# A nanobody against a bacterial hydroxylase domain

The covered surface is a patch of strands and loops, rich in aromatic and aliphatic side chains, on a bacterial aspartyl/asparaginyl/proline hydroxylase domain-containing protein. The binder is a 122-residue nanobody. Every structure here, and every gain, loss or tie, comes from computation rather than measurement.

Target sequence: MQRNIVEYENSEQNDSPNLFMFVHLFYSNAIVTPHDGKELWGIGHPCSPHFGKMLPILQKLDIKSLIRVKANLYPYSGETLHEHGMHTDYEFPHYAALLSLNTCDGYTKLEDCTKVESIANRVVIFDASLKHCSTTTTSDFARINININYL

Starting nanobody: QVQLQESGGGLVQAGGSLRLSCAKSGRTDDILLMGWFRQAPGKEREFVAAILWEEELTNYADSVKGRFTILRDKGMNTAYLQMNSLEPEDTAVYYCAAMVLEPENGTFKSFWGQGTQVTVSS

This is the structural model for those sequences.
Amino acid sequence: MQRNIVEYENSEQNDSPNLFMFVHLFYSNAIVTPHDGKELWGIGHPCSPHFGKMLPILQKLDIKSLIRVKANLYPYSGETLHEHGMHTDYEFPHYAALLSLNTCDGYTKLEDCTKVESIANRVVIFDASLKHCSTTTTSDFARINININYL
Amino acid sequence: QVQLQESGGGLVQAGGSLRLSCAKSGRTDDILLMGWFRQAPGKEREFVAAILWEEELTNYADSVKGRFTILRDKGMNTAYLQMNSLEPEDTAVYYCAAMVLEPENGTFKSFWGQGTQVTVSS
Repeated sequence: MQRNIVEYENSEQNDSPNLFMFVHLFYSNAIVTPHDGKELWGIGHPCSPHFGKMLPILQKLDIKSLIRVKANLYPYSGETLHEHGMHTDYEFPHYAALLSLNTCDGYTKLEDCTKVESIANRVVIFDASLKHCSTTTTSDFARINININYL
Repeated sequence: QVQLQESGGGLVQAGGSLRLSCAKSGRTDDILLMGWFRQAPGKEREFVAAILWEEELTNYADSVKGRFTILRDKGMNTAYLQMNSLEPEDTAVYYCAAMVLEPENGTFKSFWGQGTQVTVSS
């Protein structure tokens, strides 16, 4: 079952509705049990009937432990491209593989301020425990990518 | 060849209503989302509304919340924008857009309509 989560990404200087994104979770390493609310940490499971579509790229990444697979959609932002706040995905050392699903003027900015452009079918692999951010787009309807967190 | 055909624009008095339509033609492709943008004279194009095609999840610009409703008809591959309580500030060219899956490589491509003029008089 495909899940879509609407999230507002906040930073200390960005509490604007223009800095929101849509998310779709394919795989999570945490389970919330609605009956009592407890999470079962360390047990990963697919969260979407579409998770199988991720297998070709997952096989190429030589993953030892899969943490999360999530699609992100960043909306069109007019004349001004907006950077979301710098963040880490998780505080412990781990990798992200970020697969761009369309070509646009948005980018991923890494800790050293390197900007990696969104080009359809490009994967950027980086240490996601270091600060990085995503942007909106001014050249397409939306910017779409898939973030794969792994060890 | 994906094409978006827009209709439903026109001239309306303040407080009035219009309904825009956007029909996707061509092959049956997986639509990820459809939506509307608008551009008023001398202004930048701005987001109006979007609908995630399969989930029917909607999002609206703050300036139109409560007045505009986006709807879809999967069988007709058509999105609708119901615009109520129109104000002169809503005067703009309204552009339909769709993101559609490219079947061979699993990426998405955006398609845009030609634009439909909406004019709201005082």

Numbering is sequential along each chain, with no antibody scheme. Residues belong to the binder unless marked as the target's.

At the start, L33, F37, A97 and M99 gather around target F141, while L32, M99 and F108 meet target I144. Each round modifies the running best, initially this design.

## The hydrophobic centre and its rim

Round 1 substitutes L to V at position 32 and L to T at position 57. L32, in CDR1, rests against target I144; L57, in CDR2, has no lasting contact. Predicted binding is much weaker, and no reliable pose emerges. Valine may be too short to reach the hydrophobic surface, though the threonine could also contribute.

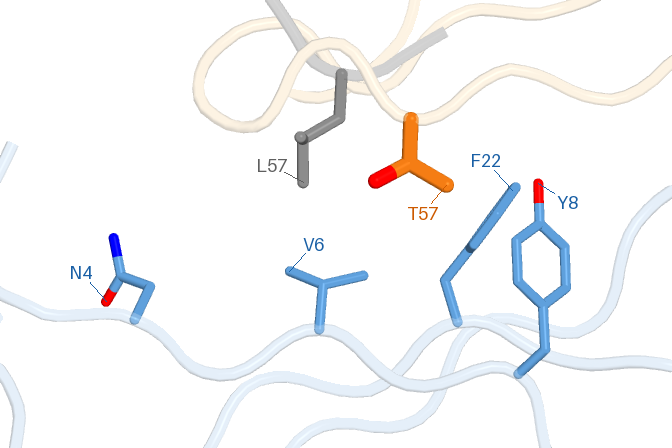
L to T at position 57 near target N4, V6, Y8 and F22, with old side chains gray, new ones orange and target residues blue. The close-ups each come from a single predicted structure, whose polar contacts are dashed; the text counts only contacts that most of the models share.

Round 2 combines N to G at position 59, N to E at position 105 and S to I at position 110. N59 lies against target F20, N105 grazes target N121, and S110 hydrogen-bonds to target D140. Computed binding goes down sharply, leaving the pose uncertain. Isoleucine has no hydroxyl to offer the aspartate, one plausible cost among three changes.

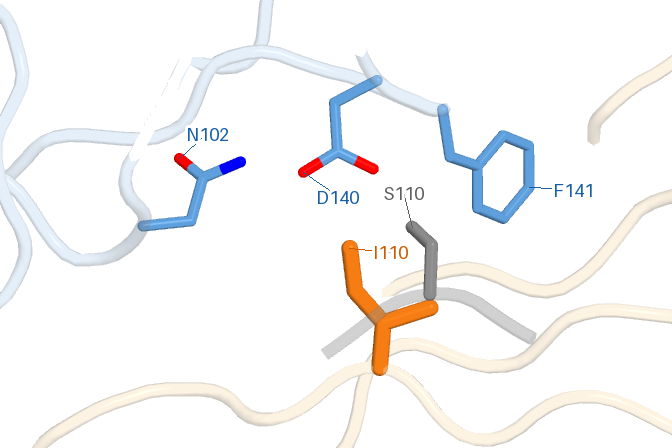
S to I at position 110, with target N102, D140 and F141.

Round 3 makes E to N at position 55 and A to W at position 97. E55 only brushes target N4, whereas A97 sits against target F141. The variant is predicted to bind far worse and cannot be placed with confidence. Tryptophan probably overfills the space beside the target's ring.

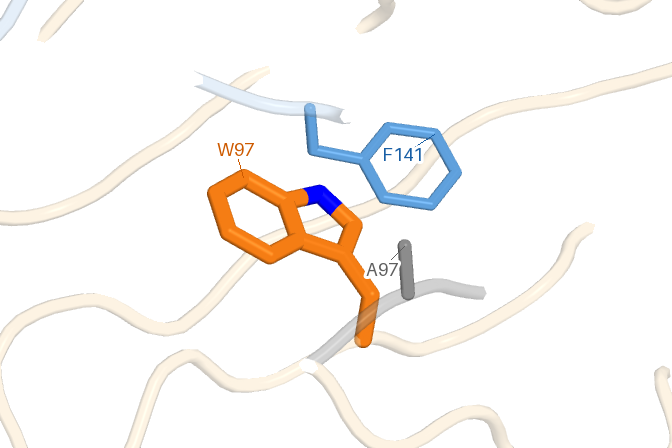
A to W at position 97, with target F141.

Round 4 tries E to S at position 55, the light contact with target N4, and M to N at position 99. M99, in CDR3, spans target N102, F141, A142 and I144. Predicted binding is reduced. S55 holds no contact and N99 merely skims target D140. The pose moves: L57 finds target F22 and N59 bonds to the backbone of target Y76, but contacts with target E79 and F20 disappear. A short amide seems a poor replacement for methionine's long nonpolar chain.

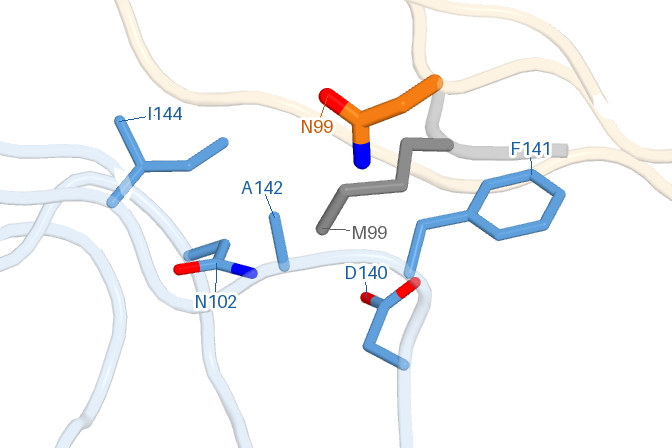
M to N at position 99, with target N102, D140, F141, A142 and I144.

Round 5 introduces L to D at position 33 and S to R at position 110. L33 touches target L73 and F141, and S110 bonds to target D140. The pair is expected to reduce affinity greatly, and no dependable pose results. Arginine could in principle pair with the aspartate, but its bulk, or a charge buried at position 33, may outweigh that.

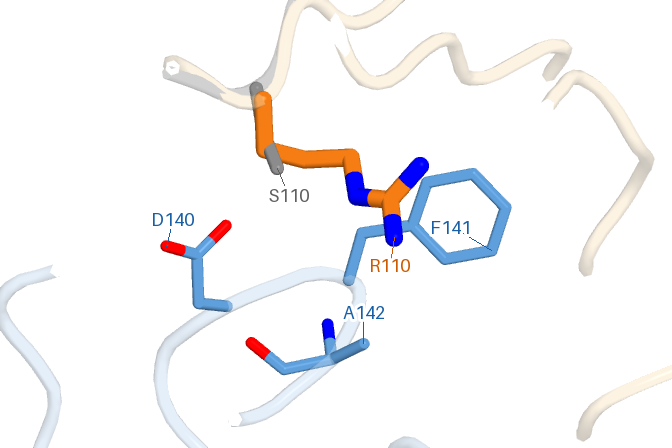
S to R at position 110, overlaid on the earlier pose, with target D140, F141 and A142.

Round 6 makes N to I at position 59, A to W at position 97 and M to T at position 99. N59 meets target F20, while A97 and M99 both touch target F141. Computed binding goes far down, with no credible pose. Crowding at 97 and lost reach at 99 would fit rounds 3 and 4, although neither is isolated.

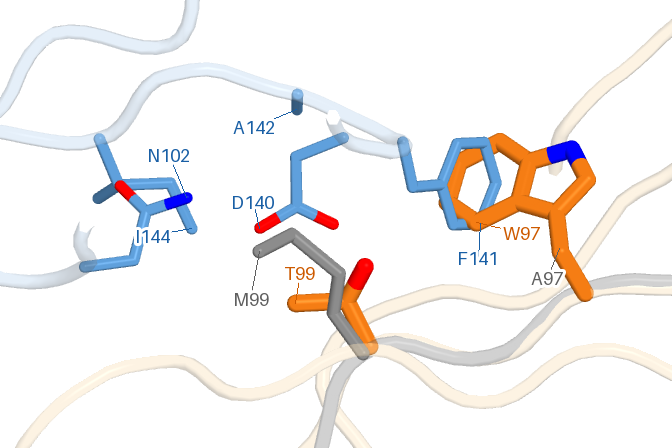
M to T at position 99 and A to W at position 97, overlaid on the earlier pose, with target N102, D140, F141, A142 and I144.

## CDR1 and the CDR3 backbone contact

Round 7 substitutes L to M at position 32, M to R at position 34 and F to Y at position 108. L32 contacts target I144, and M34 grazes target F141. F108 forms a backbone-to-backbone hydrogen bond with target L101 and leans on that residue and target I144. Predicted binding is weaker. M32 adds target L73, and R34 and Y108 keep their predecessors' contacts, so the contacts do not explain the loss. Position 34 usually faces the nanobody's core, where arginine may fit badly.

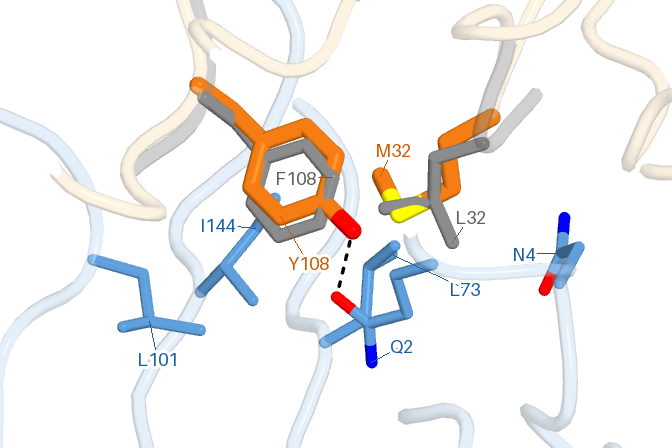
F to Y at position 108 and L to M at position 32, with target Q2, N4, L73, L101 and I144.

Round 8 pairs L to K at position 33 with E to F at position 55. The leucine lies on target L73 and F141; the glutamate brushes target N4. This design is predicted to bind much worse and has no trustworthy pose. As with aspartate, a charge at 33 probably suits its nonpolar neighbours poorly.

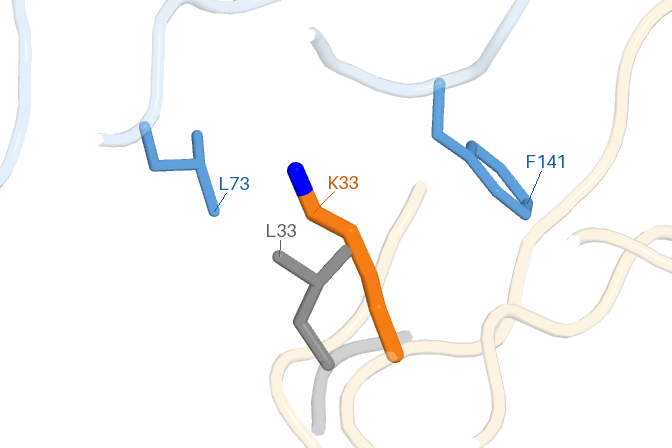
L to K at position 33, with target L73 and F141.

Round 9 makes G to R at position 35 and L to I at position 57. G35 just reaches target F141, and L57 has no stable partner. Predicted binding is greatly reduced, and the pose is unresolved. The likelier cause is a long, charged side chain forced in beside the target's aromatic ring.

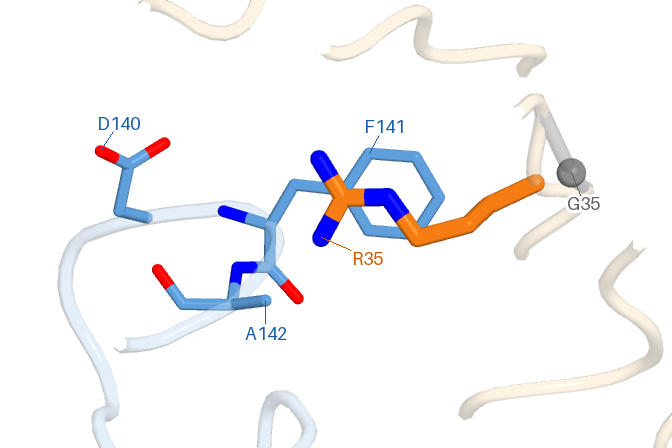
G to R at position 35, overlaid on the earlier pose, with target D140, F141 and A142.

Round 10 combines L to K at position 33, which contacts target L73 and F141, with F to Y at position 108, which contacts target L101 and I144. Computed binding goes down steeply, without a convincing pose. All three variants with a charge at 33 behave this way, which casts suspicion on the lysine.

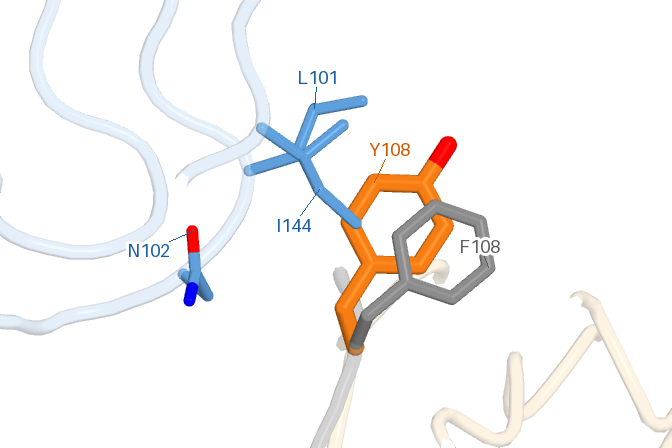
F to Y at position 108, overlaid on the earlier pose, with target L101, N102 and I144.

Round 11 joins G to L at position 35, on the edge of target F141, with F to Y at position 108, against target L101 and I144. Predicted binding is essentially unchanged, so the starting design remains the running best. L35 presses on target F141 and Y108 preserves the phenylalanine's contacts. In a shifted pose, L32 gains target L73 and S110 gains target F141. Both substitutions appear tolerated together, but the added contacts bring no net benefit.

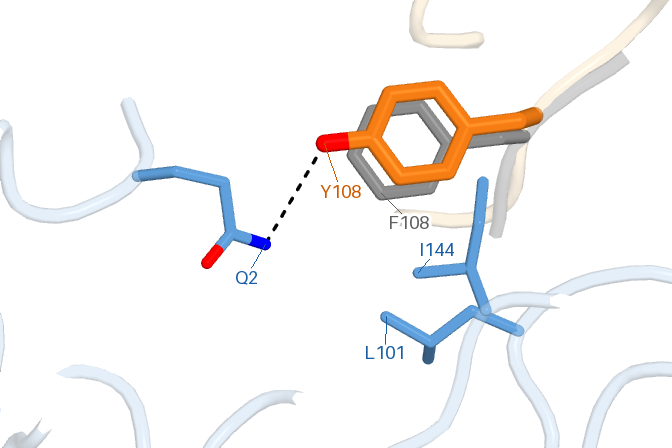
F to Y at position 108, with target Q2, L101 and I144.

## CDR2 and the edges of the interface

Round 12 makes E to G at position 55, E to G at position 56 and F to Y at position 108. E55 skims target N4, E56 has no lasting contact, and F108 holds target L101 and I144. Predicted binding is stronger, and all three enter the running best. G55 grazes target E7, G56 stays free, and Y108 retains the backbone bond and packing. The pose shifts, bringing L32 onto target Y8 and E54 onto target Q2 and I5. A more flexible, less acidic CDR2 may settle more easily, though no single substitution can be credited.

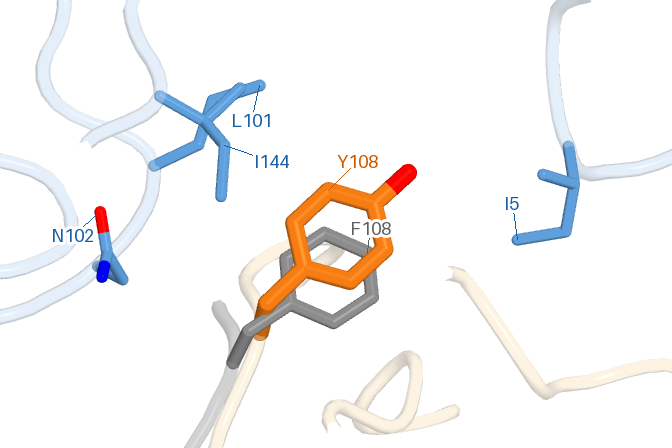
F to Y at position 108, with target I5, L101, N102 and I144.

Round 13 tries I to V at position 31 and S to T at position 110. The I31 backbone hydrogen-bonds to target Q2, and S110 to target D140. Computed binding goes up, and both are carried forward. V31 loses its contact, while T110 keeps the bond. F37 trades target Y76 for target S139 and D140, N59 bonds to the backbone of target Y76, and L32 loosens from target Y8 and I144. Unlike isoleucine or arginine, threonine retains a small hydroxyl group, which may be why it fits; the gain belongs to the pair.

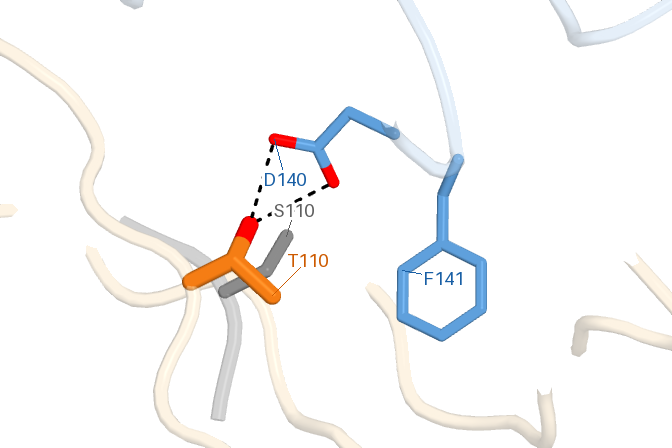
S to T at position 110, with target D140 and F141.

Round 14 substitutes L to I at position 57 and L to F at position 101. L57 now rests on target F22, while the binder's L101 has no steady partner. Predicted binding is about the same, and neither is kept. F101 reaches target R3, but I57 only grazes target F22 and M99 loses contact with target D140. These small changes may cancel.

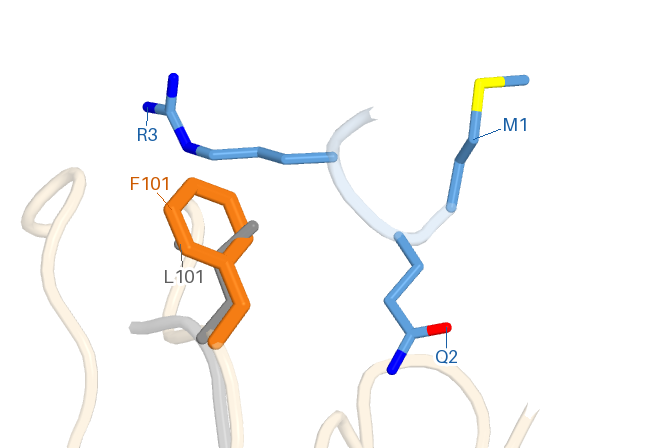
L to F at binder position 101, with target M1, Q2 and R3.

Round 15 makes A to S at position 98, which lightly touches target F141, and L to Q at position 101, which lacks a regular contact. The design is predicted to bind worse. S98 still skims target F141, Q101 brushes target N4 and I5, and F37 loses target S139. The contacts explain little; added polarity may unsettle CDR3.

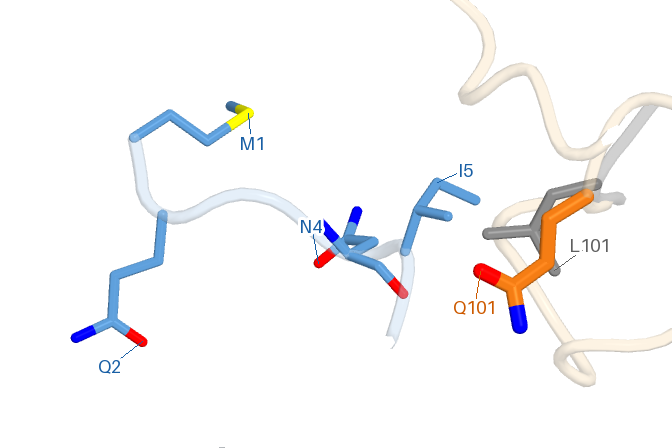
L to Q at binder position 101, with target M1, Q2, N4 and I5.

## Around target L101

Round 16 combines G to M at position 35 with Y to L at position 108. G35 borders target F141, and Y108 lies on target L101 and I144, bonding to the former's backbone. Predicted binding is far weaker, with no reliable pose. Since leucine was tolerated at 35, loss of the ring at 108 is the stronger suspect.

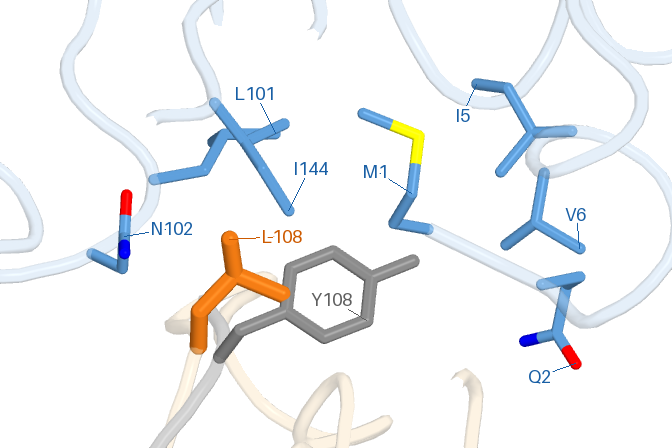
Y to L at position 108, overlaid on the earlier pose, with target residues including L101, N102 and I144.

Round 17 makes G to S at position 35, T to Y at position 107 and Y to L at position 108. G35 grazes target F141, T107 meets target L101, A120 and N121, and Y108 covers target L101 and I144. The set is expected to reduce affinity severely, and the pose is again uncertain. The missing ring at 108 recurs, though tyrosine could also crowd position 107.

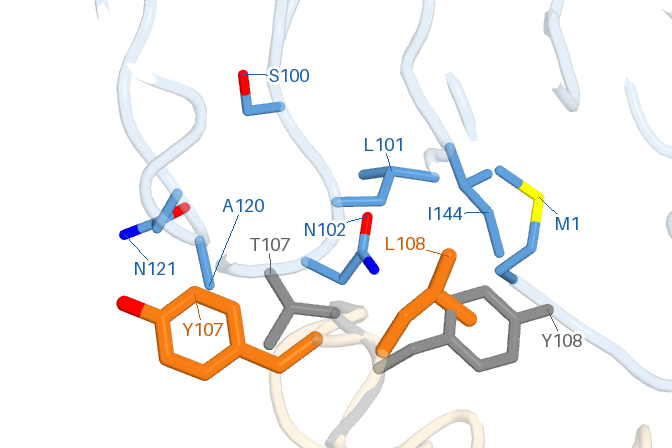
Y to L at position 108 and T to Y at position 107, overlaid on the earlier pose, with target residues including L101, A120, N121 and I144.

Round 18 substitutes L to F at position 32 and G to F at position 106. L32 now only brushes target L73 and I144, and G106 scarcely reaches target L101. Predicted binding is improved, and both are kept. F32 nestles against target I5, Y8 and L73, while F106 spreads across target V6, K53, M54, L101 and I146. V31 gains the backbone bond to target Q2, and M99 leaves target D140. Both rings probably cover nonpolar surface left exposed before, although their shares cannot be separated.

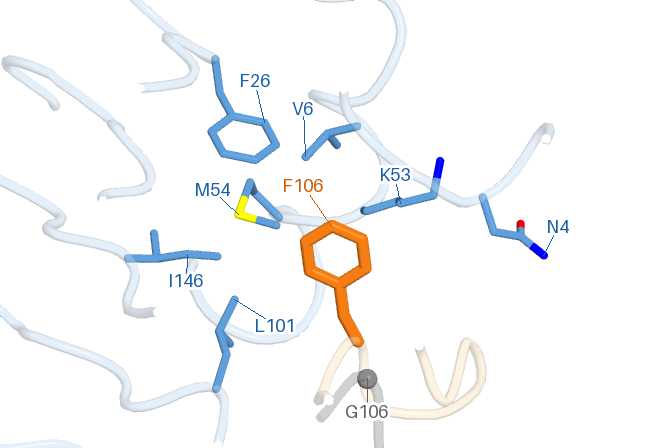
G to F at position 106, with target N4, V6, F26, K53, M54, L101 and I146.

## What the target wants

The round 18 design is the overall best, with a confidently modelled interface and far stronger predicted binding than the start. It carries V31, F32, G55, G56, F106, Y108 and T110.

Final nanobody: QVQLQESGGGLVQAGGSLRLSCAKSGRTDDVFLMGWFRQAPGKEREFVAAILWEGGLTNYADSVKGRFTILRDKGMNTAYLQMNSLEPEDTAVYYCAAMVLEPENFTYKTFWGQGTQVTVSS

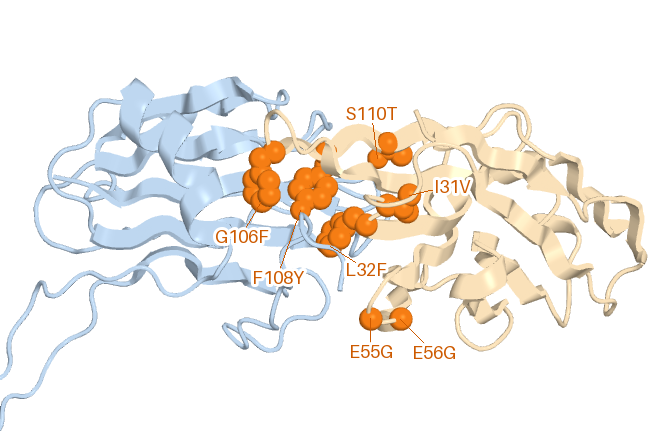
The final complex, target pale blue and binder pale orange, with side chains that differ from the start as orange spheres.

The predictions favor a nonpolar cradle for target F141, built from L33, F37, F47, A50, a small A97 and a long M99 that also reaches target I144. They favor an aromatic residue at 108, with its backbone bonded to target L101, beside a compact T107, and a small hydroxyl side chain at 110 for target D140. Phenylalanines at 32 and 106 extend the hydrophobic contact, and glycines at 55 and 56 accompany a predicted gain.

The predictions disfavor charge at 33, arginine at 34 or 35, tryptophan at 97, short polar residues at 99, leucine at 108, and isoleucine or arginine at 110. Every substitution was tried in combination, so these preferences remain inferences.